Mutations in a helical minibinder directed at SoxR

The chosen site on SoxR, a redox-sensitive transcriptional activator from Mycobacteriaceae, posed a problem of mixed chemistry. Aromatic and aliphatic side chains lay among arginines, a glutamate and small polar residues. A binder had to cover the nonpolar surface without leaving the neighbouring polar groups short of partners. All structures and outcomes reported here were computed, and no affinity was measured.

Target sequence: MDTHELTPGEMAHRSGVAVSALHFYEREGLIHSRRTSGNQRRYARETLRRVAFIRMSQRLGIPLARIREALATLPTDRVPTSKDWAKLSAGWRQDLDDRILHLQRLRDNLTGCIGCGCLSLKTCLLTNPGDVLAEQGPGASRL

Starting binder sequence: GNSLMEFAELALRFAMENGDQAVADAALRVLKLLDGDDDDDDDDDDDDELSAAARELYSKAMSRYRRYL

Predicted complex (target, then binder):
């Protein structure tokens, strides 16, 4: 039975985060532990995947509240499957694709700007006409 | 006390609340180095690494979260 539970030290070793980070995640409601009769924390083995998800999400710049909301959609009455985890990050894939596209457009506009020698005028063009302001639109915030 | 650990935990909290990947990574690295490794092969390299990580965290966190820290 114990082969399916990890101590805090084992969790830290296998997940790559400090025990203090595990305690932080637990305080923030992102992971769960149980307590032994000696008041020692034990983590179910599937908690490793939760920590990996938290680490990946943090590296993507996803705010804590969104990470918490995503984890809260996981089933509580069974071990989450790979399908459950894939569904969880589907919105983030969309956000990443959108960011990649946005960065590609900026890169391409920068190359065009450098080619015409108007980089400082491009900065001024953000306060000036037409294509940049129309693209942003009044009241439409993308970032 | 352990004011570096407290600083790193606070920085981690603010960074994760704001989706600040760079500060969060720096804070997690400091926490991992402070948690210690069970390897005691070399203490000097680890201490230098901790000092560098702490300076990096301090620089990043203070530029963004000074009023909170």
């Amino acid at each position: 039975m114990d082969t399916h539970e990890l101590t805090p030290g084992e969790m830290a070793h296998r997940s790559g985060v400090a025990v203090s980070a595990l305690h932080f995640y637990e305080r923030e409601g992102l992971i769960h532990s149980r307590r032994t009769s000696g008041n020692q924390r034990r983590y179910a083995r599937e908690t490793l995947r939760r920590v990996a998800f938290i680490r990946m999400s943090q590296r993507l710049g996803i705010p804590l509240a969104r990470i918490r909301e995503a984890l809260a959609t996981l089933p509580t009455d069974r071990v989450p499957t790979s399908k459950d985890w894939a569904k969880l990050s589907a919105g983030w894939r969309q956000d990443l694709d959108d960011r990649i596209l946005h960065l590609q457009r900026l890169r391409d506009n920068l190359t065009g700007c450098i080619g015409c020698g108007c980089l400082s005028l491009k900065t001024c063009l953000l306060t000036n006409p037409g294509d940049v302001l129309a693209e942003q639109g009044p009241g439409a915030s993308r970032l | 006390g352990n004011s570096l650990m407290e600083f790193a935990e606070l920085a981690l909290r603010f960074a994760m609340e704001n989706g600040d990947q760079a500060v969060a990574d720096a804070a997690l690295r400091v926490l991992k180095l402070l948690d210690g490794d069970d390897d005691d092969d070399d203490d000097d390299d680890d201490d230098d690494e901790l000092s560098a990580a702490a300076r990096e965290l301090y620089s990043k966190a203070m530029s963004r979260y000074r009023r909170y820290l």

The starting binder had 69 residues and faced the target with its first two helices. All mutations were in the binder. Each mutant was made from, and compared with, the best design so far, called the parent sequence.

1. A54G altered a helix 3 alanine that had no steady contact with the target. It was predicted to weaken binding greatly, and the mutant could not be placed reliably on SoxR. The contacts did not explain this. Glycine favors helices much less than alanine does, so the binder's own fold may have suffered.

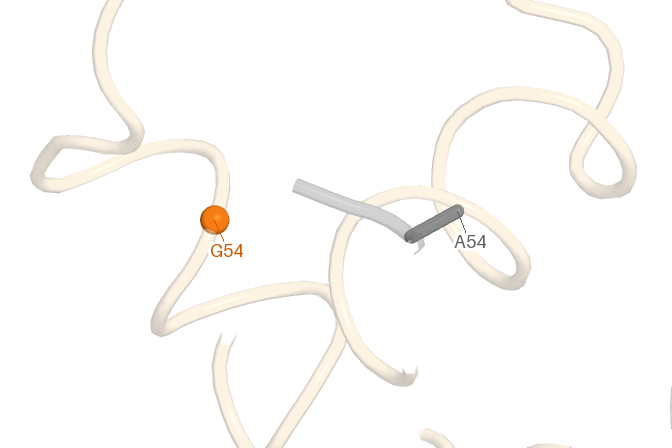
A54G is overlaid on the parent pose with no target residue near enough to draw; close-ups show old side chains in gray, new ones in orange and target residues in blue. In every panel, a dashed line is a polar contact in that particular model; the text goes by what most predictions agree on, which may be fewer bonds.

2. L31M replaced a helix 2 leucine that only grazed target A18 and S20. Predicted binding was stronger, and the mutant became the parent sequence. M31 packed against target S20 and A21, while binder M5 gained packing on S20 and binder D35 a hydrogen bond to it. The longer, more flexible methionine probably reached these small residues better than the branched leucine had.

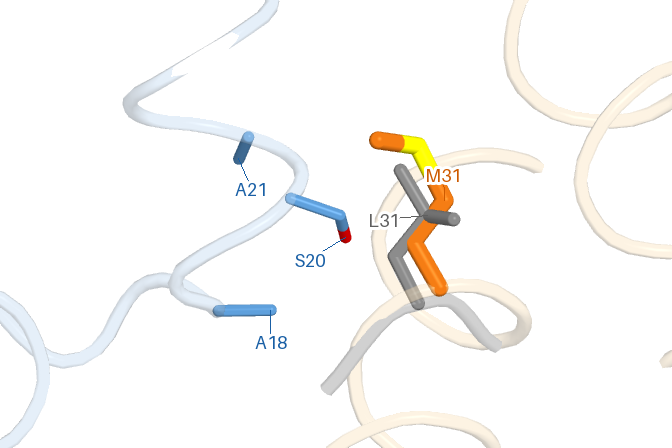
L31M is shown with target A18, S20 and A21.

3. E17V changed a helix 1 glutamate in marginal contact with target P63 and L64. The modelled interaction got weaker, and the mutation was dropped. V17 made the same glancing contacts, but neighbouring binder M16 no longer packed on target Q58. Valine, which branches close to the backbone and suits helices poorly, may have disturbed its neighbour while adding no useful packing.

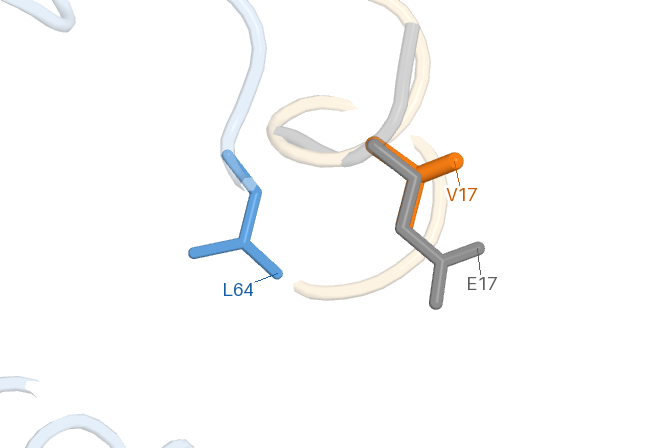
E17V is shown with target L64.

4. N18H+Q21V+L34I combined a mutation in helix 1 with two in helix 2. Only Q21 had engaged the target, packing on R59 and forming a backbone hydrogen bond with Q58. The set was predicted to stabilize the complex and was carried forward. V21 still packed on R59 but lacked the hydrogen bond, H18 and I34 made no lasting contact, and binder M16 lost its packing on target Y25. Valine may have suited the aliphatic stem of R59, but the contacts did not account for the gain, and no single mutation could be credited.

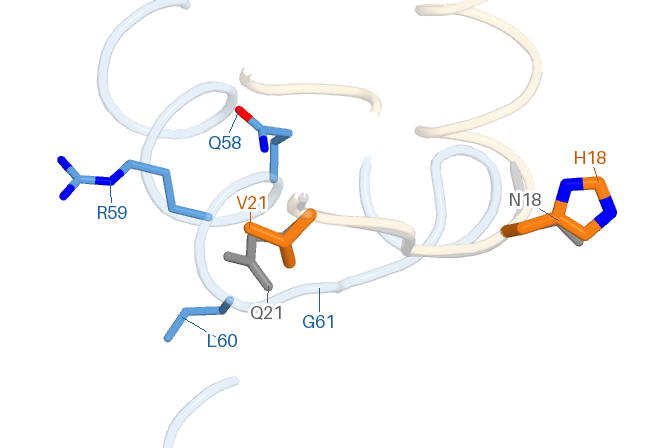
Q21V and N18H are shown with target Q58, R59, L60 and G61.

5. D25M replaced the helix 2 aspartate that hydrogen-bonded to target Q58. Predicted binding was far weaker, with no dependable bound arrangement, and D25 was retained. A likely reason was that a longer, uncharged side chain fitted poorly in a polar part of the site, where target arginines would favor a carboxylate.

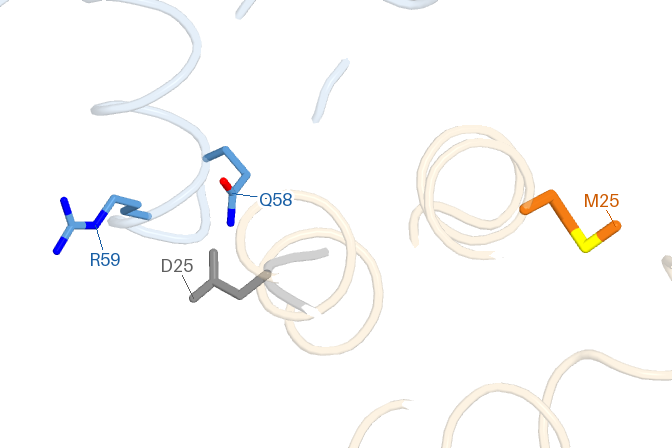
D25M is overlaid on the parent pose with target Q58 and R59.

6. F14A+A22E+D41G changed residues in helix 1, helix 2 and a loop, none in sustained contact with SoxR. The combination was predicted to strengthen binding and became the parent sequence. The new residues also stayed clear of the target. Any benefit was presumably indirect, perhaps through the binder's conformation, and could not be assigned to one mutation.

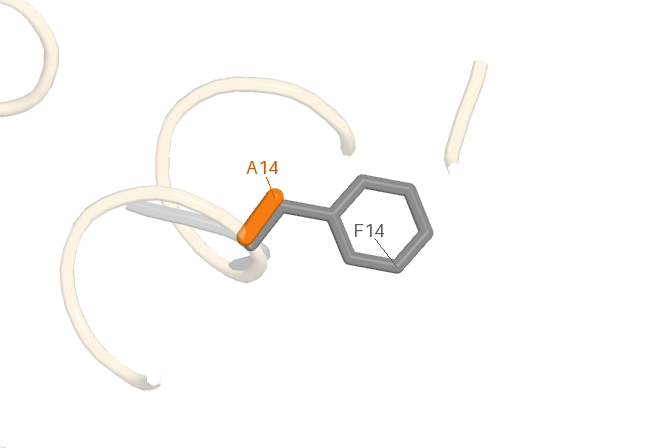
F14A is shown, with no target residue near enough to draw.

7. D46L substituted leucine for a helix 3 aspartate outside the interface. Predicted binding was essentially unchanged, and the parent sequence stood. L46 found no partner on the target either, which suggested that the charge here mattered little.

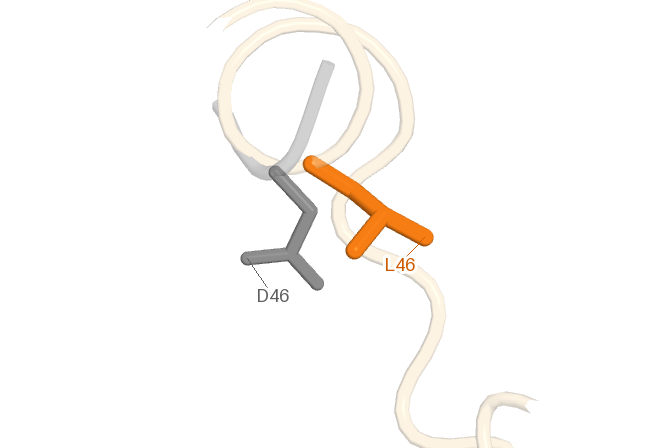
D46L is shown without any target residue in drawing range.

8. L28T shortened a helix 2 side chain that packed on target R55. It was predicted to destabilize the complex severely and was discarded. T28 made no steady contact, the binder shifted on the target, and the salt bridge that binder D25 formed with R55 in the parent sequence disappeared. Leucine probably supported the arginine's nonpolar stem and so helped position its charged tip for D25.

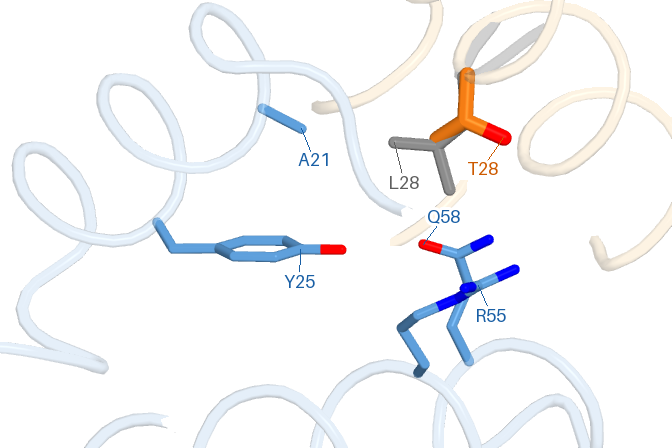
L28T is shown with target A21, Y25, R55 and Q58.

9. L10R+G36A+S63R altered helix 1, a loop and helix 3 at positions with no regular target contact. The modelled interaction stayed about as strong, and the set was not adopted. None of the new residues engaged SoxR steadily, although binder M16 lost its packing on target F24. That loss was apparently tolerable, or was offset by something the contacts did not show.

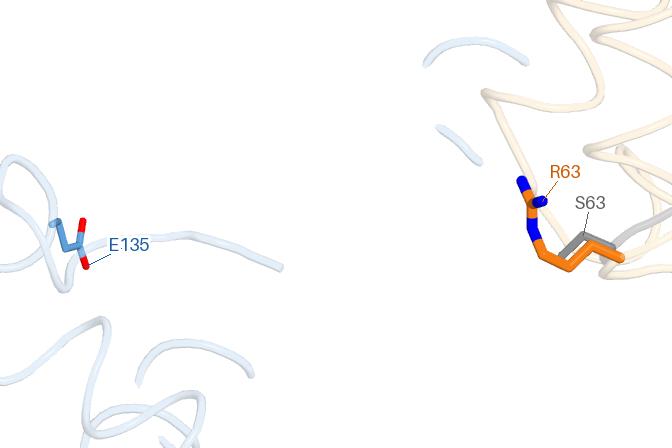
S63R is shown with target E135.

10. L12R+A24I+D25A changed three interface residues. L12 in helix 1 had packed on target F24. In helix 2, A24 had packed on target Q58, and D25 had bonded to both R55 and Q58. Predicted binding was much weaker, no credible pose emerged, and the mutant was rejected. Losing the carboxylate was a plausible cause, given the result for D25M, but the charge at position 12 or the bulk at position 24 could also have contributed.

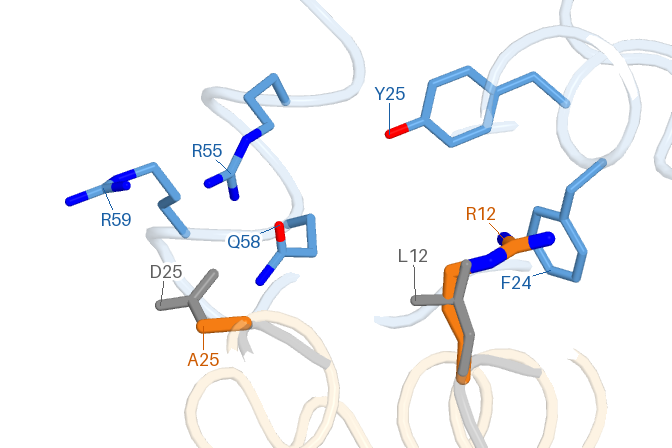
D25A and L12R are overlaid on the parent pose with target F24, Y25, R55, Q58 and R59.

11. M5L+R13M+L28E involved both contacting helices. M5 had packed on target S20 and L28 on target R55, while R13 had lain against target F24 and E28, forming a salt bridge with the latter. The mutations were predicted to destabilize the complex greatly and were not kept. The position of the binder became uncertain. Removing the ion pair and putting a charge in place of the leucine could each have been costly, but their effects were not separable.

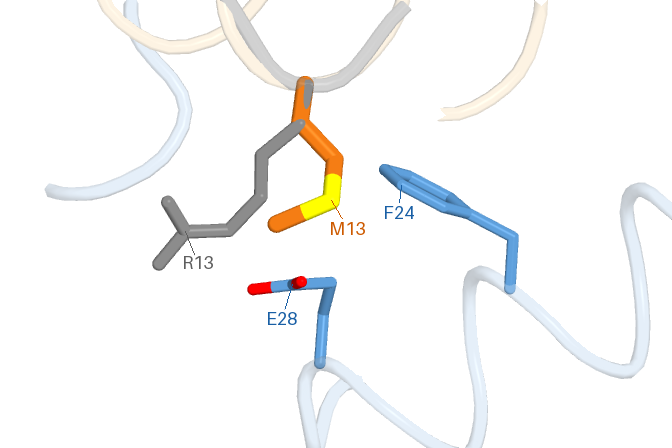
R13M is overlaid on the parent pose with target F24 and E28.

12. M16N replaced a helix 1 methionine that packed on target F24, Q58 and L64 and shared a backbone-to-backbone hydrogen bond with L64. The modelled interaction got far weaker, so M16 remained. N16 preserved the backbone bond and the packing on L64 but did not reach F24 or Q58, and binder D25 lost its hydrogen bond to Q58. The short, polar amide probably left a largely hydrophobic recess underfilled.

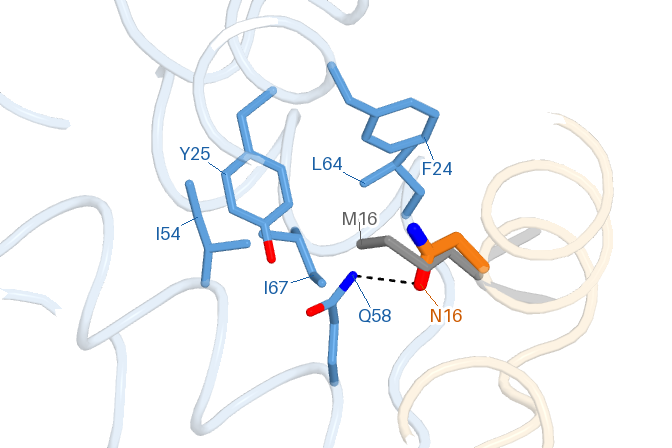
M16N is shown with target F24, Y25, I54, Q58, L64 and I67.

13. A24T enlarged the helix 2 alanine that rested on target Q58. Predicted binding was comparable, and the parent sequence was retained. T24 still packed on Q58, although the hydrogen bond between binder D25 and Q58 was lost. This suggested that there was room for threonine, and that D25 mattered for more than that bond, perhaps chiefly for its charge.

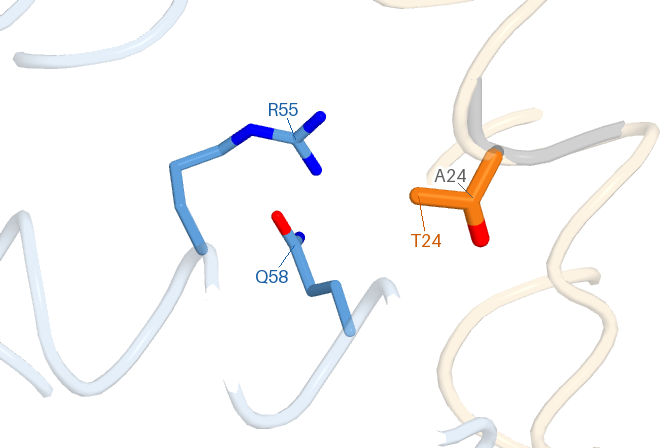
A24T is shown with target R55 and Q58.

14. R67H changed an arginine near the end of helix 3 that had no stable target contact. It had no appreciable effect on predicted binding and was not carried forward. H67 likewise lay outside the interface, which probably explained the tolerance.

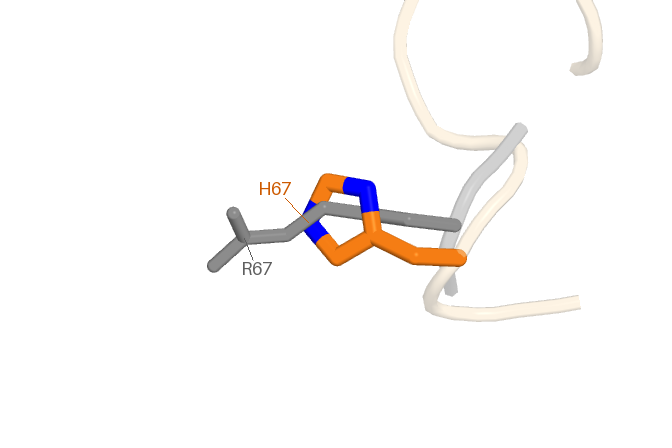
R67H is shown, with no target residue close enough to include.

15. K32G removed a helix 2 side chain that packed on target A18 and hydrogen-bonded to the backbone of target G16. The predicted stability of the complex was about the same, and K32 stayed. G32 only brushed A18 and lacked the hydrogen bond. The lysine's contacts were probably worth little, as is common for flexible side chains that compete with water.

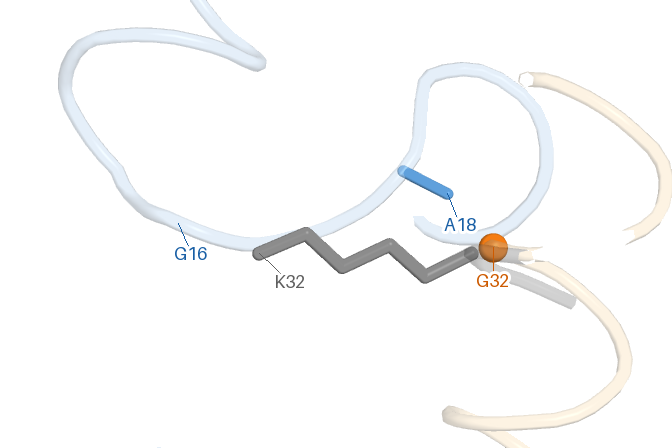
K32G is shown with target G16 and A18.

16. E9D shortened the helix 1 residue that formed a salt bridge with target R27. The modelled interaction was similar in strength, and the mutation was not adopted. D9 maintained the salt bridge, while binder M31 lost its packing on target S20. The flexible arginine could apparently meet a carboxylate at either length.

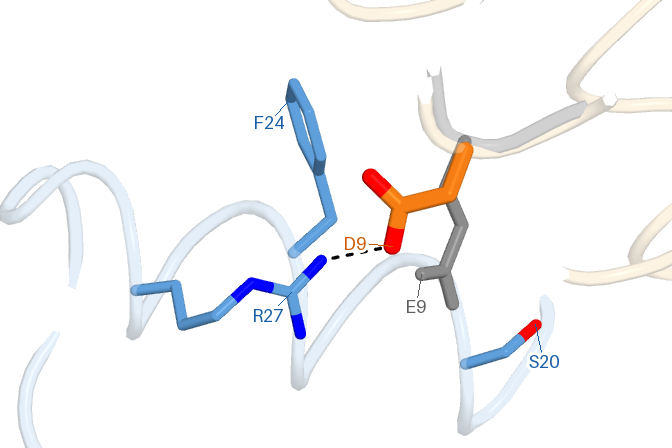
E9D is shown with target S20, F24 and R27.

17. E9I+R13K+E17Q changed three charged residues in helix 1. E9 had paired with target R27, R13 had packed on target F24 and paired with target E28, and E17 had grazed target P63 and L64. The set was predicted to weaken binding sharply, gave no trustworthy pose and was dropped. Isoleucine could not form a salt bridge, and lysine lacked the flat guanidinium group that suits both aromatic rings and carboxylates. Either may have mattered, but none of these mutations was tested alone.

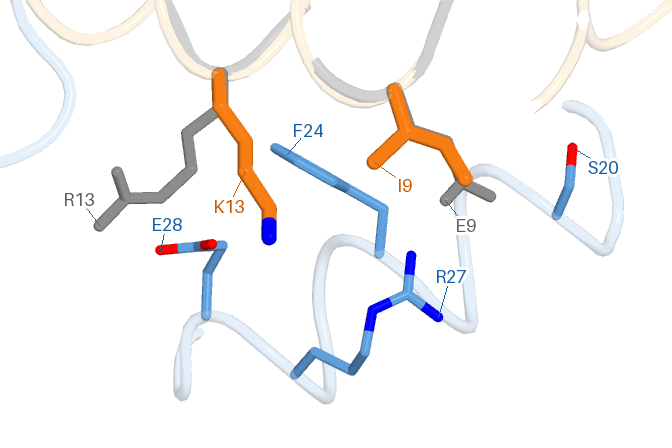
R13K and E9I are overlaid on the parent pose with target S20, F24, R27 and E28.

18. L12F+E17D+L28W put aromatic residues in place of the leucines that packed on target F24 and R55, respectively, and shortened the glutamate beside target P63 and L64. Predicted binding was far weaker, and the parent sequence stood. F12 still packed on F24, D17 remained marginal, and W28 contacted target V17 and A21 as well as R55. The contacts did not explain the loss. The larger rings may have crowded the interface, or aspartate may have weakened helix 1.

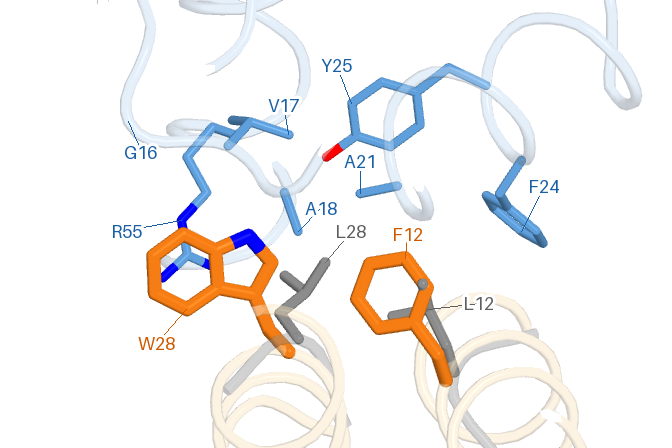
L28W and L12F are shown with target G16, V17, A18, A21, F24, Y25 and R55.

The best design overall was mutant 6, which carried F14A+N18H+Q21V+A22E+L31M+L34I+D41G. Its predicted binding was far stronger than that of the starting binder, and its interface was modelled with confidence.

Final binder sequence: GNSLMEFAELALRAAMEHGDVEVADAALRVMKLIDGDDDDGDDDDDDDELSAAARELYSKAMSRYRRYL

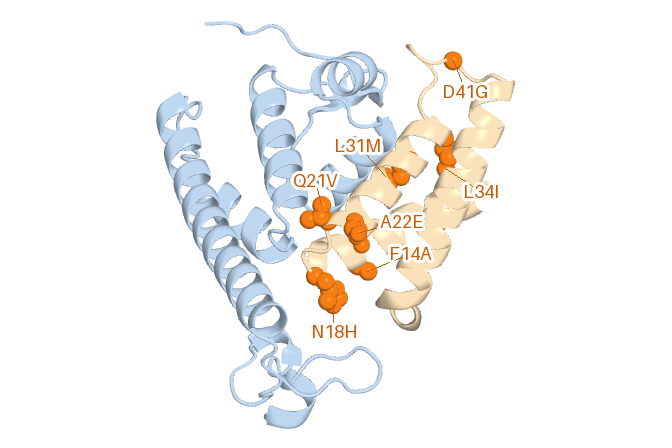
The final complex is shown with the target in pale blue, the binder in pale orange and the side chains that differ from the start as orange spheres.

The predictions favored a binder that combined fitted nonpolar side chains with complementary charges. Single mutations gave the clearest support to a long hydrophobic residue at binder position 16, against target F24, Q58 and L64; aspartate at 25 and leucine at 28, both engaging target R55; and methionine at 31, over target S20 and A21. Evidence from combined mutations was consistent with keeping leucine at 12 on target F24, arginine at 13 for target F24 and E28, either acidic residue at 9 for target R27, and valine at 21 on target R59. Binder M5 and D35 completed the interface around target S20, although neither was varied alone. Position 24 accepted alanine or threonine, and lysine at 32 appeared dispensable.

The predictions disfavored short polar residues at binder positions 16 and 28, loss of the carboxylate at 25, valine at 17 and, despite its lack of target contact, glycine at 54. Less certainly, they argued against disturbing the salt bridges of helix 1 or placing large aromatic rings at 12 and 28.